The target was a ribosomal L7Ae/L30e/S12e/Gadd45 family protein from Candidatus Limadaptatus, or possibly one domain of it.

Target sequence: MSENEKKEMIKLLKVSPKVVGSKQVSRGISEGTIGCVIVAEDAERGLKKRLVTAATEAGLRVLTAPNMEWLGRNAGIEVGAAAVGIERAGGQDTDCTCKG

Starting nanobody, numbered sequentially along the chain: QVQLVESGGGSVQAGGSLRLSCAASGYTSSINLMAWFRQAPGKGDERVAVIRIKYEVTNYADSVKGRFTISQDNAKNTVYLQMNSLKPEDTALYYCASQGLFSPPNGEYNWGQGTQVTVSS

Computed backbone of the complex, before any changes:
Amino acid sequence: MSENEKKEMIKLLKVSPKVVGSKQVSRGISEGTIGCVIVAEDAERGLKKRLVTAATEAGLRVLTAPNMEWLGRNAGIEVGAAAVGIERAGGQDTDCTCKG
Amino acid sequence: QVQLVESGGGSVQAGGSLRLSCAASGYTSSINLMAWFRQAPGKGDERVAVIRIKYEVTNYADSVKGRFTISQDNAKNTVYLQMNSLKPEDTALYYCASQGLFSPPNGEYNWGQGTQVTVSS
């Protein structure tokens, strides 16, 4: 993962409302409140597959963080995190601009 | 820039099978997701199959589940759509599409030219 990609992910984690933890991310996907899912590379494989599958069914962006410790730290918690969900702005545009 | 070229479309009787191919070229290292869309006459685009390259996670529209399979050959930068048990309602122009790592779900795709699939009863 490039340094620019790390910087973009840190920006998302620091400035966006978010949920932390696989259960909260799963709930957010099913409720339509999540616009982007971040999973840690070293998270348990079955967990990653389940979350990425749910995110893909919902048409969400999926990013991969270097590891659980990095993801937890940048999400503002003292422990590792397997997954983080970036919340959408309710009822508004996409969380990204489409320009040619 | 990524270029996508579809092949494998054609005419087939209901119950038949076709296999579509989508070859990617150019800046293919940027591709994170590949998809097949279709547009039937008088309808909007429908995303029928998706594959996330890194995780090999697939997803299908309800209308094609159990009949269509998306797969990849990373050595050839190619994805396939195996279409079995074809129905007349599968008649459409099928498009290959790709997205990069930070593309939003409803954001910019790189599109192929499309390949026609016609299923007669």
């Amino acid at each position: 993962m490039s340094e620019n990609e790390k910087k973009e992910m840190i920006k998302l984690l620091k400035v966006s409302p978010k949920v932390v933890g696989s259960k909260q991310v799963s709930r957010g996907i099913s409720e339509g409140t999540i616009g982007c899912v971040i999973v840690a590379e070293d998270a348990e494989r079955g967990l990653k597959k389940r979350l990425v599958t749910a995110a893909t069914e919902a048409g969400l962006r999926v990013l991969t963080a270097p590891n659980m410790e990095w993801l937890g730290r940048n999400a503002g918690i003292e422990v590792g995190a397997a997954a983080v969900g970036i919340e959408r702005a309710g009822g508004q545009d996409t969380d990204c601009t489409c320009k040619g | 820039q990524v270029q996508l070229v579809e092949s494998g479309g054609g005419s087939v009787q209901a119950g038949g099978s076709l296999r579509l191919s989508c070859a990617a070229s150019g800046y293919t290292s940027s591709i994170n997701l590949m998809a097949w869309f279709r547009q039937a006459p008088g309808k909007g685009d429908e995303r029928v199959a998706v594959i996330r390259i890194k995780y090999e996670v697939t997803n299908y529209a309800d209308s094609v589940k159990g009949r269509f399979t998306i797969s990849q050959d990373n050595a050839k930068n190619t994805v396939y759509l195996q279409m079995n048990s074809l129905k007349p309602e599968d008649t459409a122009l099928y498009y290959c599409a790709s997205q990069g790592l930070f593309s939003p779900p409803n954001g910019e795709y790189n599109w192929g030219q499309g390949t026609q699939v016609t299923v007669s009863s």

None of these binders was made or assayed, and all structures and binding effects are predictions.

## Candidate 1

The edit F to Y at position 102, in the binder's CDR3, was predicted to be neutral relative to the starting design, the first incumbent. It added a hydroxyl to an aromatic ring, but neither version could be placed reliably on the target.

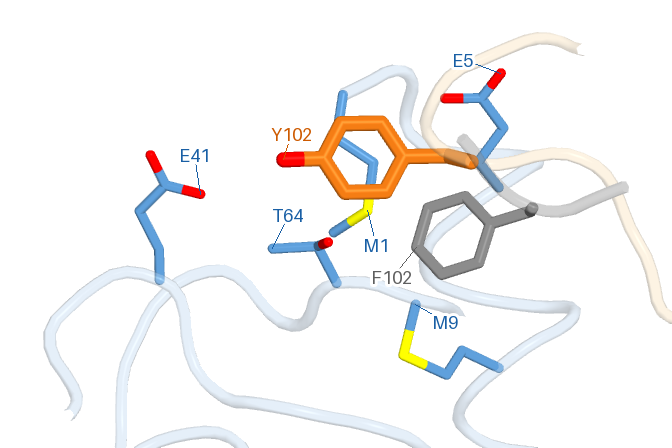
F to Y at position 102 near target M1, E5, M9, E41 and T64, with the old binder overlaid on the new pose (old side chain gray, new orange, target blue). Throughout, dashed lines are the polar contacts of just the one model drawn; the text follows the consensus of the predictions, so the two can differ.

## Candidate 2

S to R at position 103 and N to Y at position 106 left predicted binding about the same. Despite the added positive charge and aromatic ring in CDR3, the pose remained uncertain, and neither edit was kept.

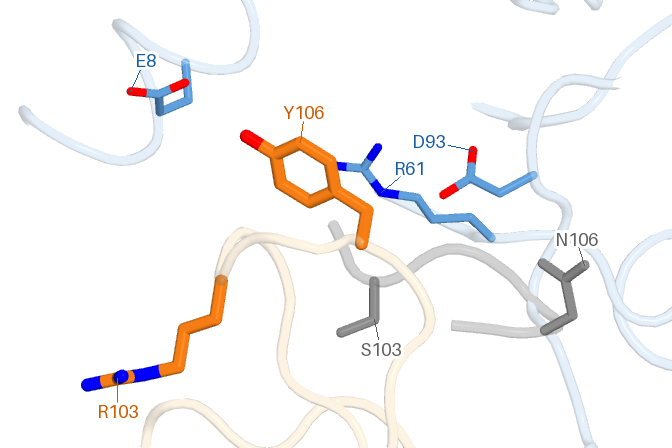
S to R at position 103 and N to Y at position 106 near target E8, R61 and D93, with the old binder overlaid on the new pose.

## Candidate 3

Y to F at position 55 and N to R at position 59, both in CDR2, gave a predicted loss and were dropped. One removed a hydroxyl and the other added a long, charged side chain. Without a dependable pose, the loss could not be traced to any contact.

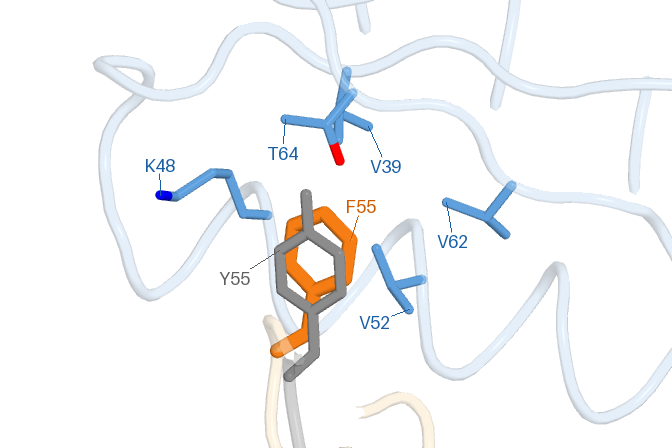
Y to F at position 55, with target V39, K48, V52, V62 and T64.

## Candidate 4

With Y to T at position 55, the nanobody was less likely to bind, by the model. The pose was still unresolved, but this lone edit suggested that a small polar side chain was a poor substitute for the ring. Y55 was retained.

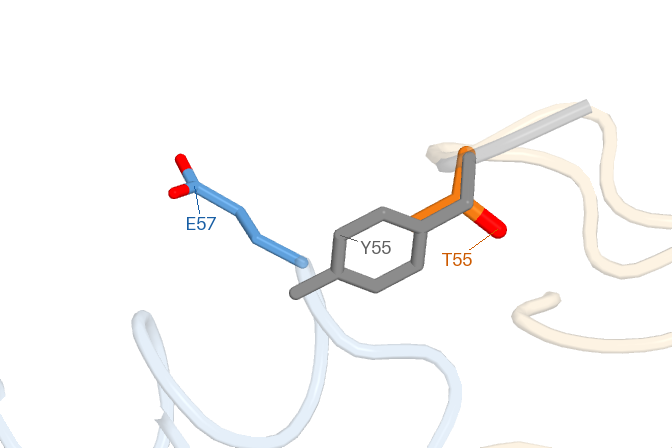
Y to T at position 55 near target E57, with the old binder overlaid on the new pose.

## Candidate 5

S to Y at position 103 and P to Q at position 104 were together predicted to be neutral. Adding bulk to CDR3 and removing a rigid proline produced no well-defined complex, and the incumbent stood.

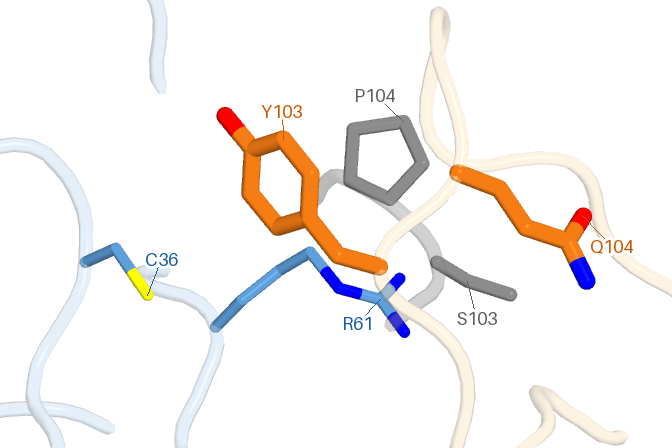
S to Y at position 103 and P to Q at position 104 near target C36 and R61, with the old binder overlaid on the new pose.

## Candidate 6

R to I at position 52 with F to S at position 102 was predicted to be deleterious and was discarded. CDR2 lost a charge and CDR3 a ring, but no trustworthy contacts were available to show which mattered.

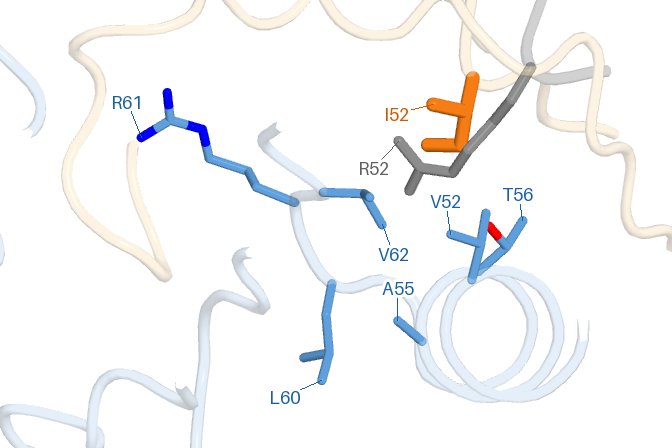
R to I at position 52, with target V52, T56, L60, R61 and V62.

## Candidate 7

P to A at position 104 and G to L at position 107 brought no predicted gain or loss. Both replaced residues that strongly influence loop shape, yet the nanobody's placement stayed in doubt. Neither was adopted.

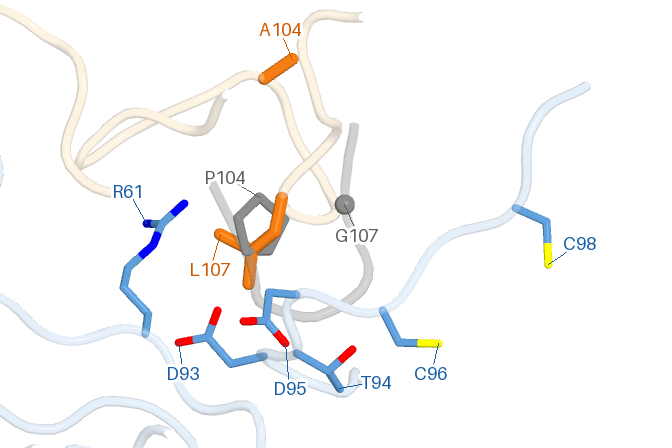
P to A at position 104 and G to L at position 107, with target R61, D93, T94, D95, C96 and C98.

## Candidate 8

After F to V at position 102 and S to Q at position 103, the binder was about as likely to bind as before, by the model. The smaller hydrophobic group and longer polar neighbor left the pose unsettled, and the incumbent remained.

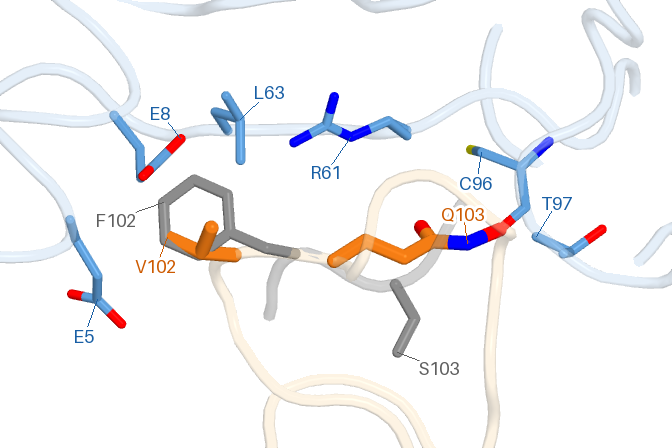
F to V at position 102 and S to Q at position 103, with target E5, E8, R61, L63, C96 and T97.

## Candidate 9

A candidate carrying E to I at position 56 and F to Y at position 102 was predicted to bind more weakly and was rejected. Because Y102 alone had been neutral, suspicion fell on replacing the acidic CDR2 residue with a hydrophobic one, though no reliable structure supported this inference.

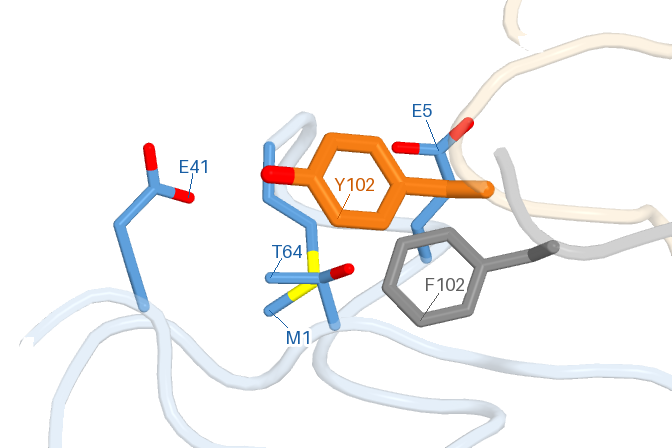
F to Y at position 102 near target M1, E5, E41 and T64, with the old binder overlaid on the new pose.

## Candidate 10

N to L at position 32, in CDR1, and F to S at position 102 produced a predicted loss. Both candidates containing S102 had now fared worse, but each carried another edit and lacked a credible pose, so the cause stayed open. The starting design remained the incumbent.

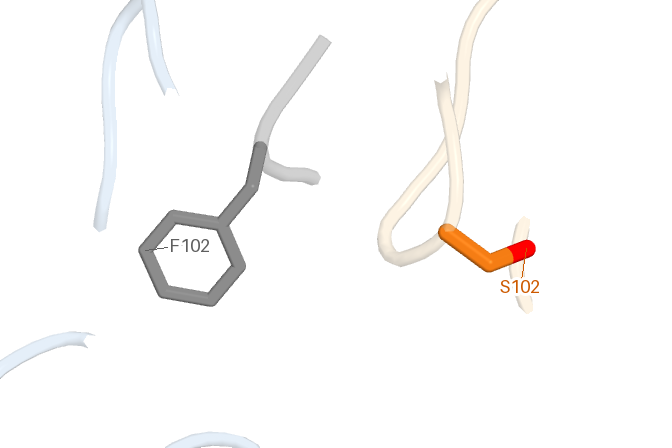
F to S at position 102, with the old binder overlaid on the new pose and no target residue near enough to draw.

## Candidate 11

N to Q at position 32 and Y to F at position 55 gave a large predicted gain, and this candidate became the incumbent. A defined pose emerged, in which binder F55 lay against target V39 and V62, on strands, and V52, on a helix. These valines offered a nonpolar surface well suited to a phenyl ring. Binder Q32, slightly longer than the asparagine it replaced, made no consistent contact.

The contacts made F55 the more obvious contributor, but it had also been part of the predicted loss in candidate 3, so neither edit could be credited alone.

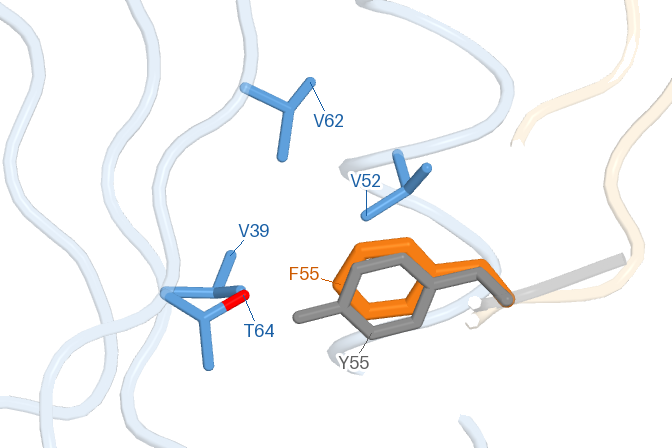
Y to F at position 55, with target V39, V52, V62 and T64.

## Candidate 12

R to S at position 52 made the binder far more likely to bind, by the model, and was carried forward. Binder R52 had rested against target T56 and V62 and hydrogen-bonded to T56 and the L60 backbone. The much smaller S52 only grazed target V52 and T56.

The pose also shifted. In CDR1, binder Q32 reached target L63, and binder L33 settled against target G59 and L60. In exchange, binder R47 lost its hydrogen bond to the target T56 backbone, binder F55 left target V39, and binder V57 left target K49. A plausible inference was that the long, positive arginine, despite its own hydrogen bonds, had kept the nanobody from a better overall fit.

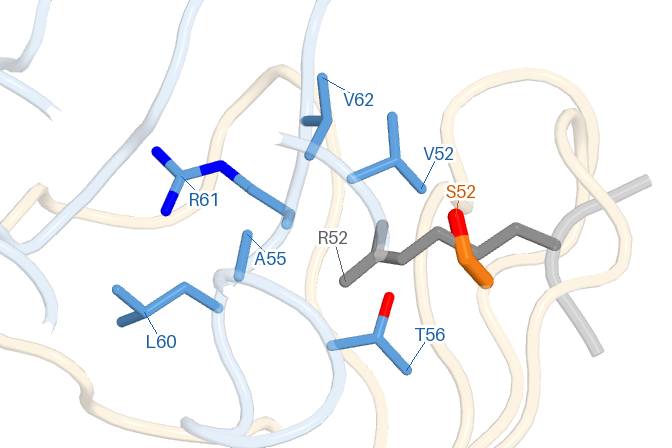
R to S at position 52, with target V52, T56, L60, R61 and V62.

## Candidate 13

Y to R at position 109, in CDR3, was predicted to be strongly deleterious, and Y109 was kept. The tyrosine had hydrogen-bonded to the backbone of target G59, in a loop, whereas the arginine merely brushed G59 and D95 and formed no salt bridge with that aspartate.

Binder R47 also lost contact with target G59, binder Q99 lost its hydrogen bond to the target R61 backbone, and binder L101 parted from target E8. The tyrosine's rigid ring and hydroxyl therefore appeared to steady a wider area of the interface than a flexible arginine could.

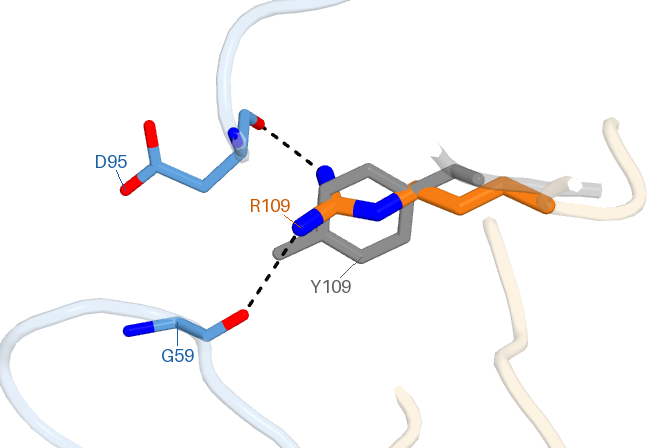
Y to R at position 109, with target G59 and D95.

## Candidate 14

F to Y at position 55 and P to N at position 104 were predicted to be neutral as a pair and were not retained. Binder Y55 kept the ring's contacts with target V52 and V62 and added a hydrogen bond to T64. Binder N104 hydrogen-bonded through its backbone to target R61, which the proline had scarcely reached. Binder K54 also met target T64, and binder N106 bonded to the target A89 backbone.

These additions may have been offset by the cost of stripping water from polar groups or loosening the loop. Either ring appeared acceptable at position 55 in this pose.

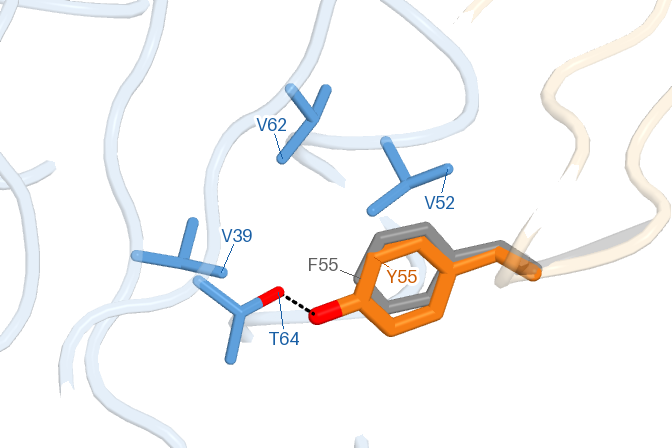
F to Y at position 55, with target V39, V52, V62 and T64.

## Candidate 15

S to Q at position 52 and T to Y at position 58, both in CDR2, left predicted binding essentially unchanged, so the incumbent stood. Where the serine had made only glancing contact, binder Q52 lay against target V52, T56, R61 and V62 and hydrogen-bonded to T56 and the backbones of L60 and V62. Binder Y58, like the threonine before it, hardly reached target T56.

The richer contacts did not explain the flat result. They did suggest that position 52 could accommodate a fairly long side chain if it was uncharged and polar.

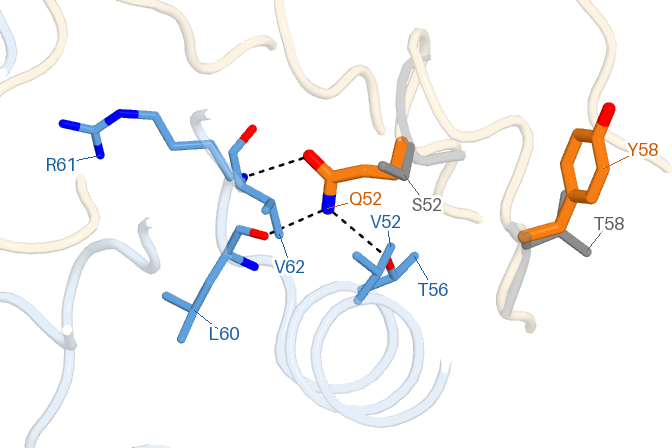
S to Q at position 52 and T to Y at position 58, with target V52, T56, L60, R61 and V62.

## Candidate 16

With S to D at position 52 and L to F at position 101, the nanobody was predicted to bind more tightly and became the new incumbent. Binder L101, in CDR3, had touched target E5 and E8 on the N-terminal helix and L63 on a strand. F101 kept those contacts and extended to target M1 and M9, whose flexible, nonpolar side chains suit an aromatic ring. Neighboring binder F102 gained contact with target N4 and E5.

In CDR2, binder D52 sat more closely against target V52 than the serine had, without forming a salt bridge, while binder F55 lost target V62. Fuller coverage of the N-terminal helix was a reasonable explanation for the gain, but neither edit was tried alone.

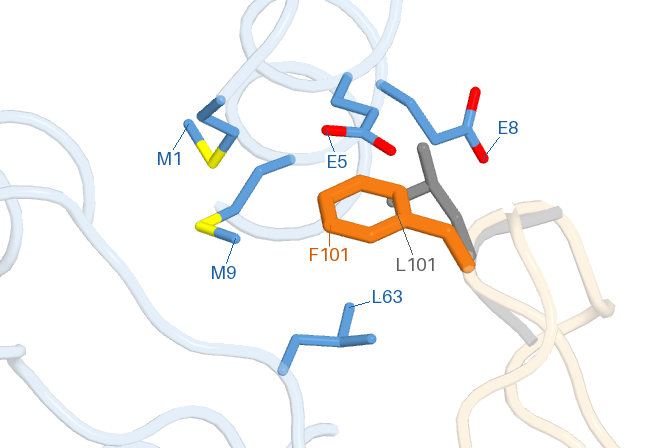
L to F at position 101, with target M1, E5, E8, M9 and L63.

## Candidate 17

D to I at position 52 and F to Y at position 102 caused a large predicted loss and were rejected. Binder D52 had contacted target V52, and binder F102 had lain along target N4, E5 and E8. After the edits, the complex no longer had a reliable pose.

Isoleucine at position 52 had also featured in the loss of candidate 6, hinting that a branched, nonpolar side chain was unsuitable there. However, Y102 had been neutral only in a design without a defined pose, so it could not be cleared.

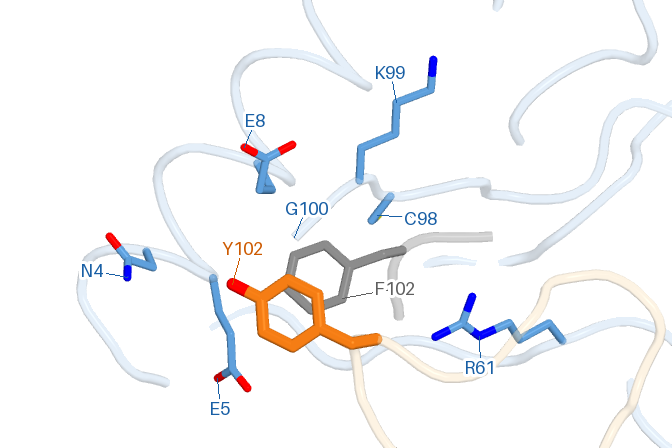
F to Y at position 102, with target N4, E5, E8, R61, C98, K99 and G100.

## Candidate 18

F to P at position 101 and N to E at position 106 made the nanobody far less likely to bind, by the model, and neither was kept. Binder P101 gave up the ring's contacts with target M1, E5, E8 and M9, and only skimmed R61 and L63. Binder N106 had hydrogen-bonded through its backbone to target R88, whereas E106 found no lasting partner despite its complementary charge.

Binder R47 also lost its contacts with target A58 and G59, and binder Q99 no longer rested against target R61. Proline probably both uncovered the hydrophobic patch and constrained CDR3, although the effect of E106 could not be separated.

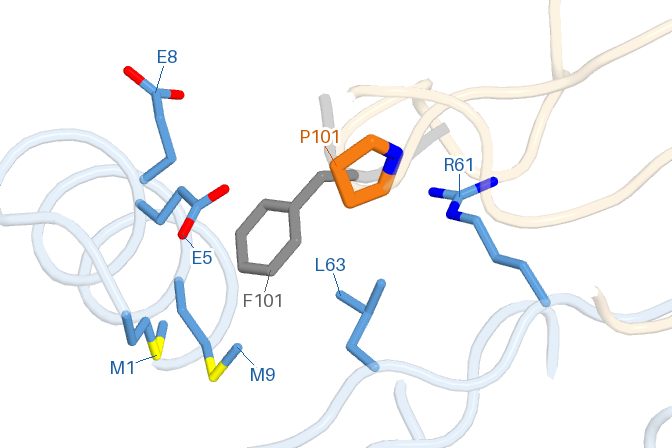
F to P at position 101, with target M1, E5, E8, M9, R61 and L63.

## Final design and target preferences

Candidate 16 was the best overall, with a well-defined modelled interface and a large predicted gain over the start. It carried N to Q at position 32, R to D at position 52, Y to F at position 55 and L to F at position 101.

Final sequence: QVQLVESGGGSVQAGGSLRLSCAASGYTSSIQLMAWFRQAPGKGDERVAVIDIKFEVTNYADSVKGRFTISQDNAKNTVYLQMNSLKPEDTALYYCASQGFFSPPNGEYNWGQGTQVTVSS

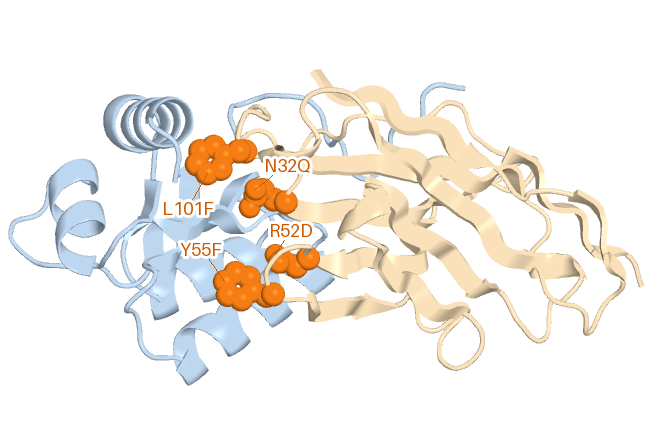
The final complex, with the target pale blue, the binder pale orange and side chains differing from the start as orange spheres.

The predictions favored large hydrophobic side chains in CDR3, with binder F101 against target M1, M9 and L63 and binder F102 along the N-terminal helix. In CDR2, they favored an aromatic ring at position 55 beside target V52, and a polar residue such as serine or aspartate at position 52, where glutamine also appeared tolerated.

The target's G59 to R61 loop was the center of the modelled hydrogen bonding. Binder Y109 bonded to the G59 backbone, while binder Q99 and the backbones of G100, S103 and P104 bonded to R61. Binder L33 covered this loop, with Q32 against target L63. Salt bridges joined binder K54 to target E41 and framework R47 to target D95, though neither binder position was varied.

The predictions argued against arginine at binder positions 52 and 109 and, before a pose was established, threonine at 55. Isoleucine at 52, proline at 101 and glutamate at 106 were also disfavored, on the weaker evidence of paired edits. Extra hydrogen bonds did not by themselves bring a predicted gain, and the favored design combined hydrophobic coverage with an intact hold on the target's central loop.